Researcher: The target is a DUF4253 domain-containing protein from Enterobacterales.

Target sequence: MKQIQNLIENLELCIPGCDSAPMYTPLPTTLEPGTVLDWLYKNLGEQDLMVYEEWTEYSGYTPELKPLKNITLPIDITDFIFNCVENIDWSESNIEPWELPYFIPWLEHINYYLKPHGVRLVNILPFENAYIICLRDDDTLIQKLHLSLEDLGMGINKREPLDQQQVLLELHSIISG

Starting minibinder: SIEELLEEAMKDLSPEQKEELKKAAEKVIDLIKERNPRLAEFQMELILRLFKNGKITFEELIKYLEKIAEFLQ

The two are predicted to dock like this:
């Protein structure tokens, strides 16, 4: 119970626009990660602060989250990725081209462009990186939230920003090994 | 767009290759409508760009379209 109260306090500090008051009534019935996740998704999802995106079907579009509604990315990330890879020699590749989207650091590159806006997209762990929230881009606050989730057997995939050169190098490593 | 990339891919193909590509592409497009048009659109757009740039062969293009369709099932 004290762990849930601590979690709620850190969520309000970390998530722009979070109203934590409804989260106290009711609290989760157990501290099992699945129960806590369902409770998070109900409360944060109703505020447009958390989305479910099946990672195997995610293709780098900007999630529909309340803190992002007034933000436009300066580039089309899909076009950037195509430009990086469409002329690579795939004859020696470790993967087939149709597999590529499963390995792209989509959120990390979106986060590069979100950095001037002071926000970052992260995943709730474990749950196959399917649950995305938008946090204030503050490593101290993110770490506090991460630790309060770890107390419940959960966590944050921090999705640290990668610039264009870092993404290009990552894609080369994925494709060419 | 997928439509523009398909038109480009077909320009220099034989009638038999055009028919083969059309059938393989239509199968993927139909499956995309049922599952996740954004992911499979990315996959299809990528392999069409690679074919346009001479980075994969026609046989590989068809093979990869069939792989996408198989995965989507």

Modeller: Structures and binding effects alike are predictions from computer-built interfaces, not measurements.

Researcher: What does N53Y do to the binder?

Modeller: Predicted binding is unchanged. N53, on helix 3, hydrogen-bonds to target N87 and the backbone of E86, whereas tyrosine only rests against E86. Those bonds seem replaceable. The starting design remains the incumbent.

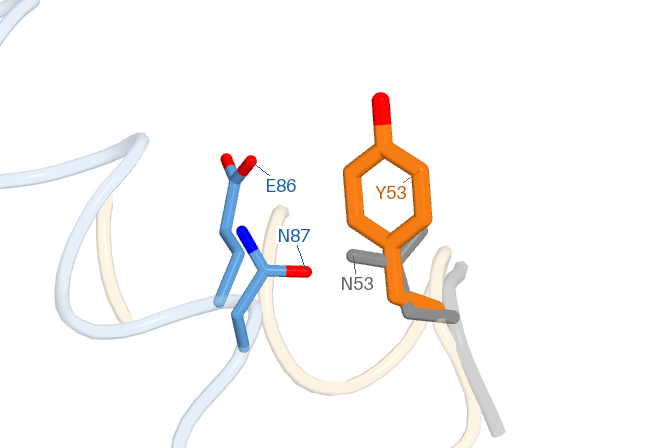
N53Y near target E86 and N87, with the old side chain gray, the new one orange and target residues blue. Here and below, any dashes link polar atoms that lie close in one sampled model; the text counts only contacts that most of the models share.

Researcher: And R35K, on helix 2?

Modeller: The predicted effect is neutral, so it is not kept. Arginine forms a salt bridge with target E57, while lysine finds no lasting partner, suggesting that the bridge adds little.

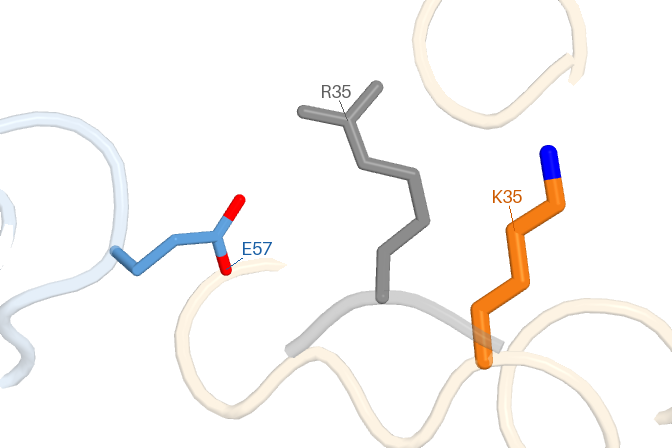
R35K beside target E57.

Researcher: How does N36E/L50E fare?

Modeller: It is predicted to diminish binding sharply, and no reliable bound arrangement emerges. In the incumbent, loop residue N36 hydrogen-bonds to the backbone of target E57, and L50, on helix 3, lies against target E86, W90 and P97. Either new glutamate could be repelled by an acidic neighbor, and L50E also sacrifices nonpolar packing.

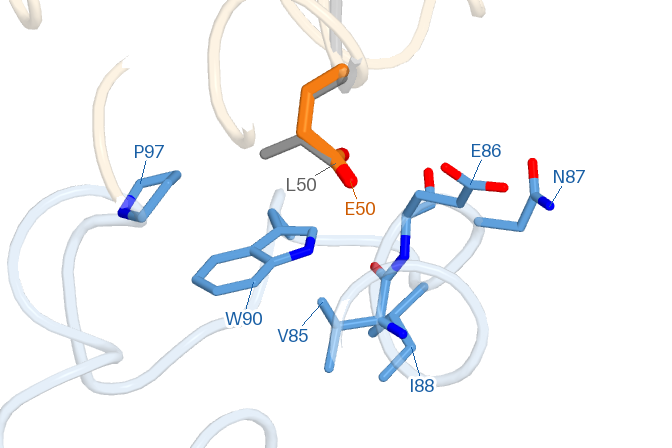
L50E laid onto the earlier pose, near target E86, W90 and P97.

Researcher: What about F71H, on helix 4?

Modeller: Predicted binding is improved, and this mutant becomes the incumbent. Phenylalanine touches target W98 and Y102; histidine keeps only W98. A smaller, more polar ring may suit this spot, but the contacts don't explain the gain.

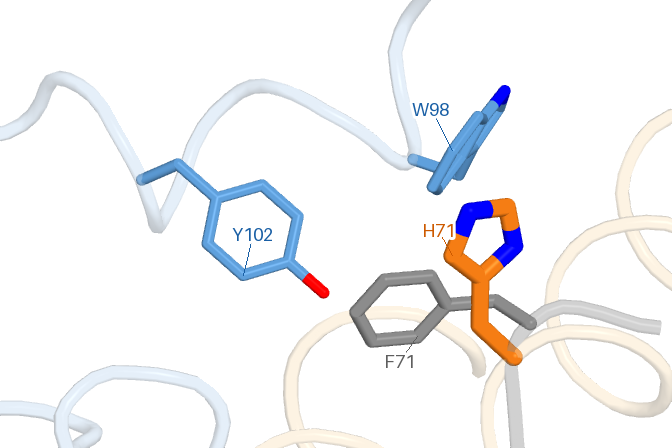
F71H with target W98 and Y102.

Researcher: Next is E45L/I47L/L50A/N53D, all on helix 3.

Modeller: The predicted effect is strongly negative, with no dependable placement on the target. In the incumbent, E45 leans on target F82 and I47 only grazes P97 and W98. Alanine at 50 probably cannot reach across W90 and P97, and aspartate at 53 brings negative charge toward E86. The changes cannot be judged separately.

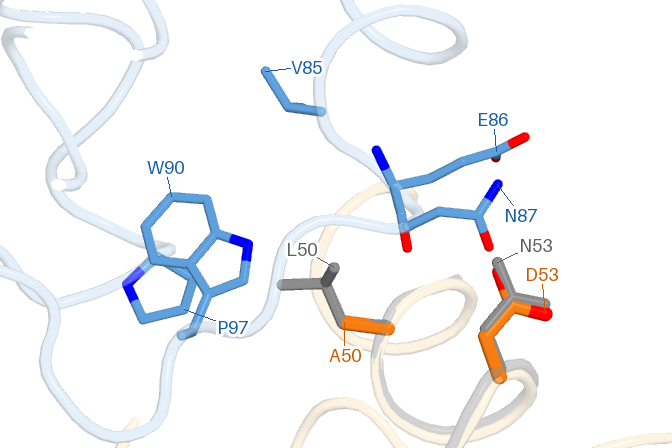
L50A and N53D laid onto the earlier pose, near target E86, N87, W90 and P97.

Researcher: And R38E/E45L/I56V/Y64E?

Modeller: That is expected to hurt badly, and the binding mode becomes uncertain. Binder R38 ordinarily rests on target Y61, and Y64 covers target E96, P97 and W98. Glutamates there may clash with the charges of E57 and E96, besides giving up Y64's aromatic surface. E45L alters a contact with F82, while I56 has no regular target partner.

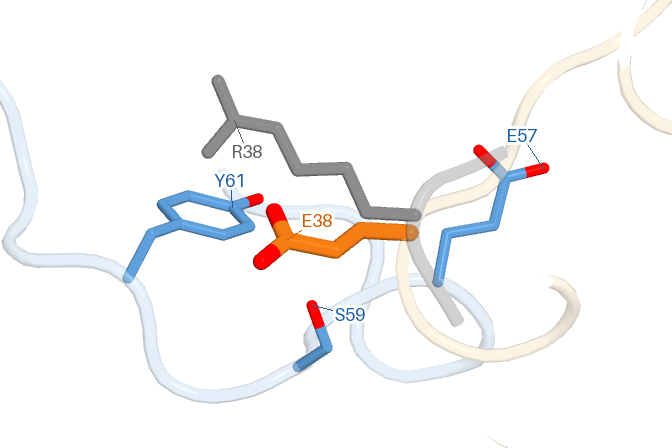
R38E laid onto the earlier pose, near target E57, S59 and Y61.

Researcher: What happens with L46A/I68L?

Modeller: Predicted binding is greatly reduced, leaving no trustworthy complex. Binder L46 nestles among target F82, P97 and L100, so alanine likely leaves a hollow in this hydrophobic patch. I68 touches W98 from helix 4, and leucine's different branching could also matter.

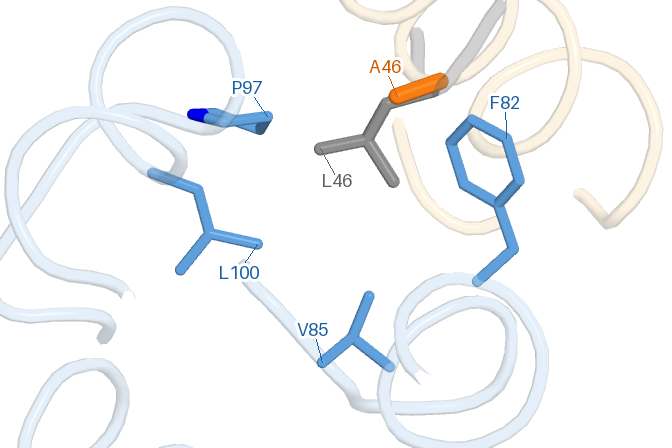
L46A laid onto the earlier pose, among target F82, V85, P97 and L100.

Researcher: How about E20R/N53K/K55Q/L72N?

Modeller: It is predicted to boost binding, and all four changes enter the incumbent. Binder K55 rested on target N87; glutamine instead hydrogen-bonds to the backbone of E86 and I88 and touches W90. K53 gives up asparagine's hydrogen bonds but lies against E86, whose charge it complements. Positions 20 and 72 make no sustained target contact. Backbone bonding and a more positive binder may both help, though no change is isolated.

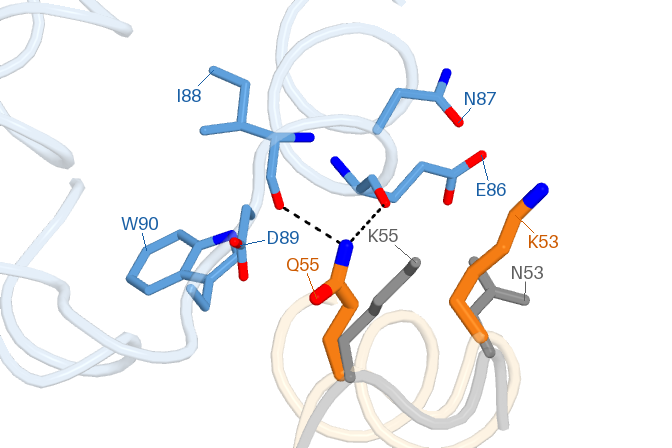
K55Q and N53K beside the target stretch from E86 to W90.

Researcher: What does L39N/Q55D do?

Modeller: The predicted effect is negative and large. Binder L39, on helix 3, sits against target E57, P101 and Y102. Asparagine hydrogen-bonds to the backbone of T56 and Y58 but loses Y102, and binder F42 loses touch with T78, P101 and W106. D55 trades glutamine's bonds for one to the W90 backbone and approaches the like-charged D89. The new bonds apparently cannot offset lost packing and repulsion.

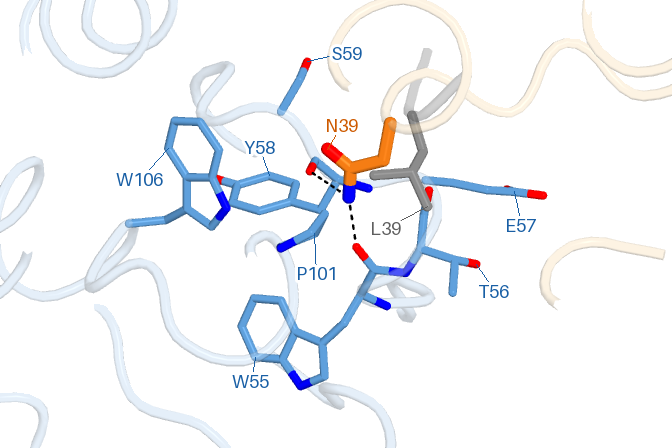
L39N near target T56, E57, Y58 and P101.

Researcher: And R35K together with P37S?

Modeller: This is expected to help, and both changes join the incumbent. Position 35 again loses its bridge to target E57, and loop position 37 stays clear of the target either way. Since R35K alone was neutral in an earlier background, serine may be relaxing the loop, but the contacts offer no explanation.

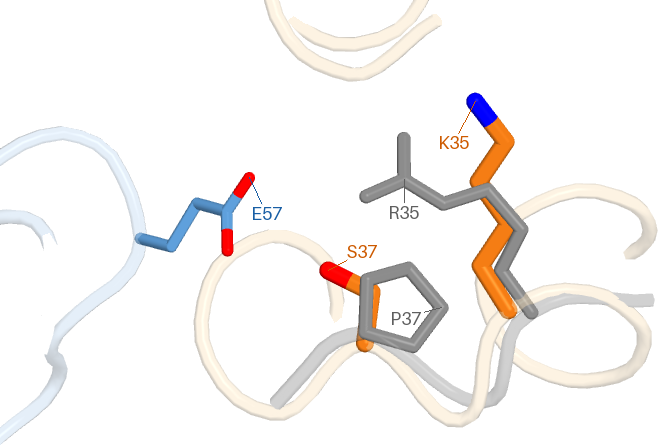
R35K and P37S with target E57.

Researcher: What about Q43A, on helix 3?

Modeller: Predicted binding is reduced, so glutamine stays. Alanine still touches target W98 and P101 but cannot make glutamine's hydrogen bond to the W98 backbone. That bond likely matters, as new contacts from binder L46 to V85 and H71 to Y102 do not make up for it.

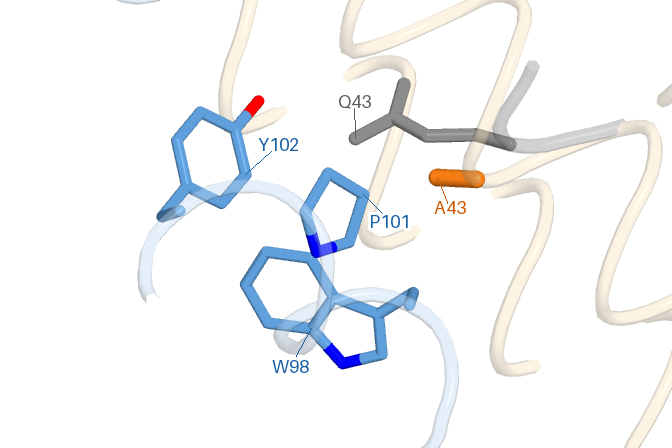
Q43A with target W98, P101 and Y102.

Researcher: How does L39F/I68R come out?

Modeller: It is predicted to diminish binding severely, with no convincing docked structure. Phenylalanine may be too bulky for leucine's place among target E57, S59, P101 and Y102. Arginine replaces a compact hydrophobic contact on W98 with a long charged chain. Either could be responsible.

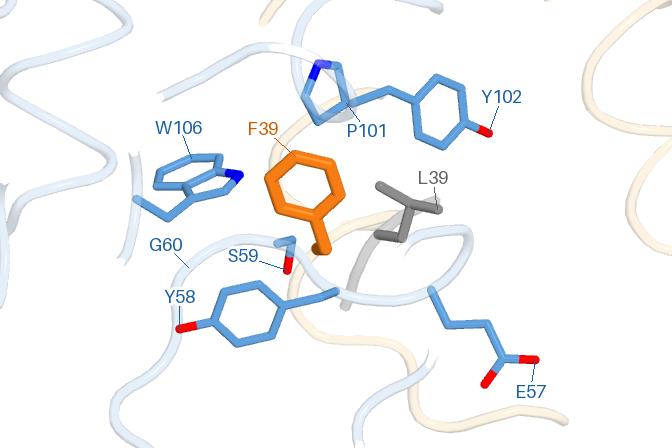
L39F laid onto the earlier pose, near target E57, S59, P101 and Y102.

Researcher: And E45Y/L46H/L50Y/I56V?

Modeller: The predicted effect is heavily negative, and the binder's position is unresolved. Rings replace binder E45 and L46 beside target F82, and L50 beside W90 and P97, plausibly crowding the surface and burying polar atoms. I56 only brushes P97, so its change seems a less likely cause.

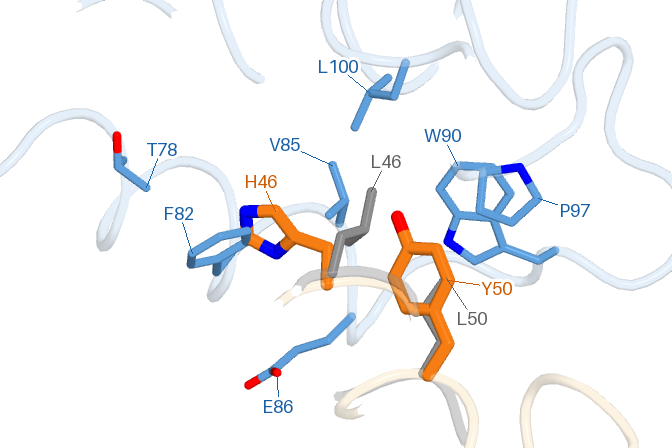
L46H and L50Y laid onto the earlier pose, near target F82, W90, P97 and L100.

Researcher: What about K22R/Q55K?

Modeller: Predicted binding is about the same, and the incumbent stands. Position 22 stays off the target. K55 swaps glutamine's bonds to the E86 and I88 backbone for one to the N87 backbone, while binder K53 gains a salt bridge with E86. These exchanges may balance.

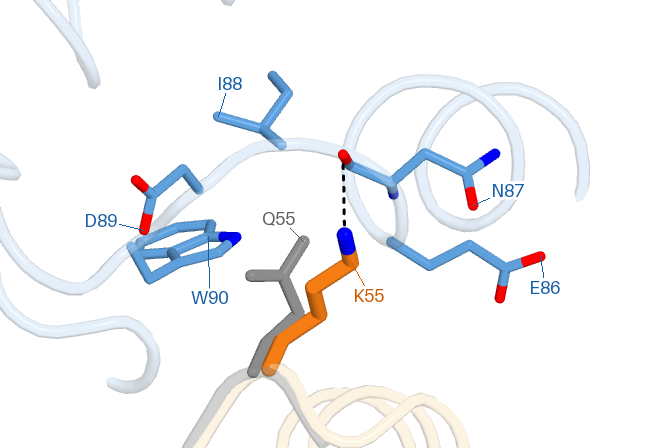
Q55K beside target E86, N87 and I88.

Researcher: And R38Q/F42Y?

Modeller: That is expected to hurt considerably. Binder F42 lies among target T78, F82, P101, I104 and W106. Tyrosine hydrogen-bonds to D79 but loses P101, I104 and W106, as though its hydroxyl draws the ring out of the pocket. Q38 also exchanges contact with Y61 for a hydrogen bond to S59, so the blame may be shared.

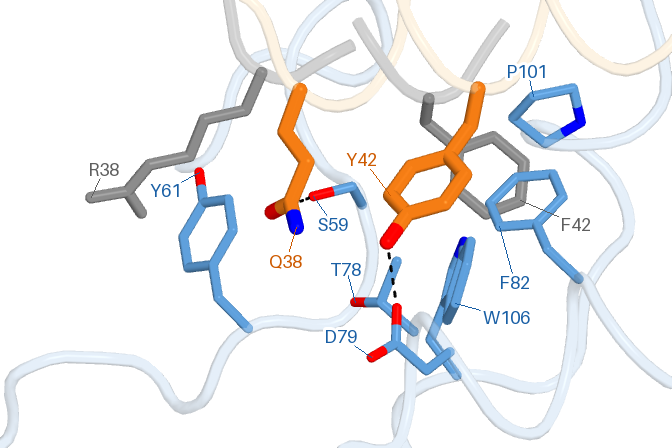
F42Y and R38Q near target S59, Y61, D79, F82, P101 and W106.

Researcher: Which design is best overall?

Modeller: The one carrying E20R/R35K/P37S/N53K/K55Q/F71H/L72N. Its predicted binding is greatly improved over the start, with a confidently modelled interface.

Final sequence: SIEELLEEAMKDLSPEQKERLKKAAEKVIDLIKEKNSRLAEFQMELILRLFKKGQITFEELIKYLEKIAEHNQ

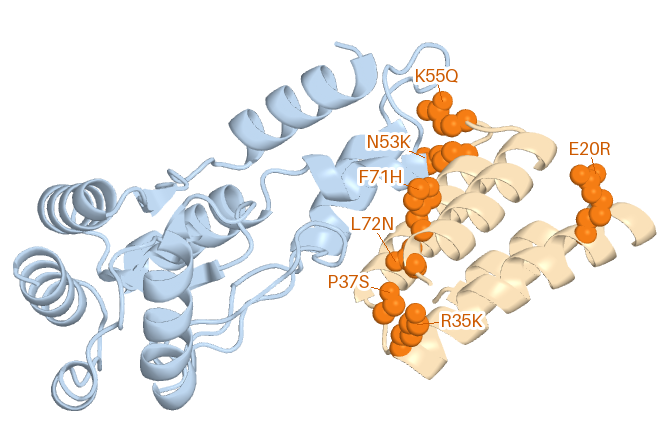
The final complex, with the target pale blue, the binder pale orange and side chains that differ from the start as orange spheres.

Researcher: What does this target want from a binder?

Modeller: The predictions favor a close-fitting hydrophobic face on helix 3: L39 against target P101 and Y102, F42 among F82, I104 and W106, L46 by L100, and L50 by W90 and P97. Binder Q43 should keep its hydrogen bond to the backbone of target W98, a residue that Y64, I68 and H71 flank from helix 4.

Around this core, the predictions favor positive or neutral polar side chains. Binder R49 pairs with target D79 and E86, K63 and K67 pair with E96, and glutamine or lysine at 55 bonds to the target backbone. Positions 35 and 53 tolerate some variation. Although the evidence comes from combined changes, the predictions argue against adding acidic residues near the target's carboxylates, and against making the core residues smaller, bulkier or more polar.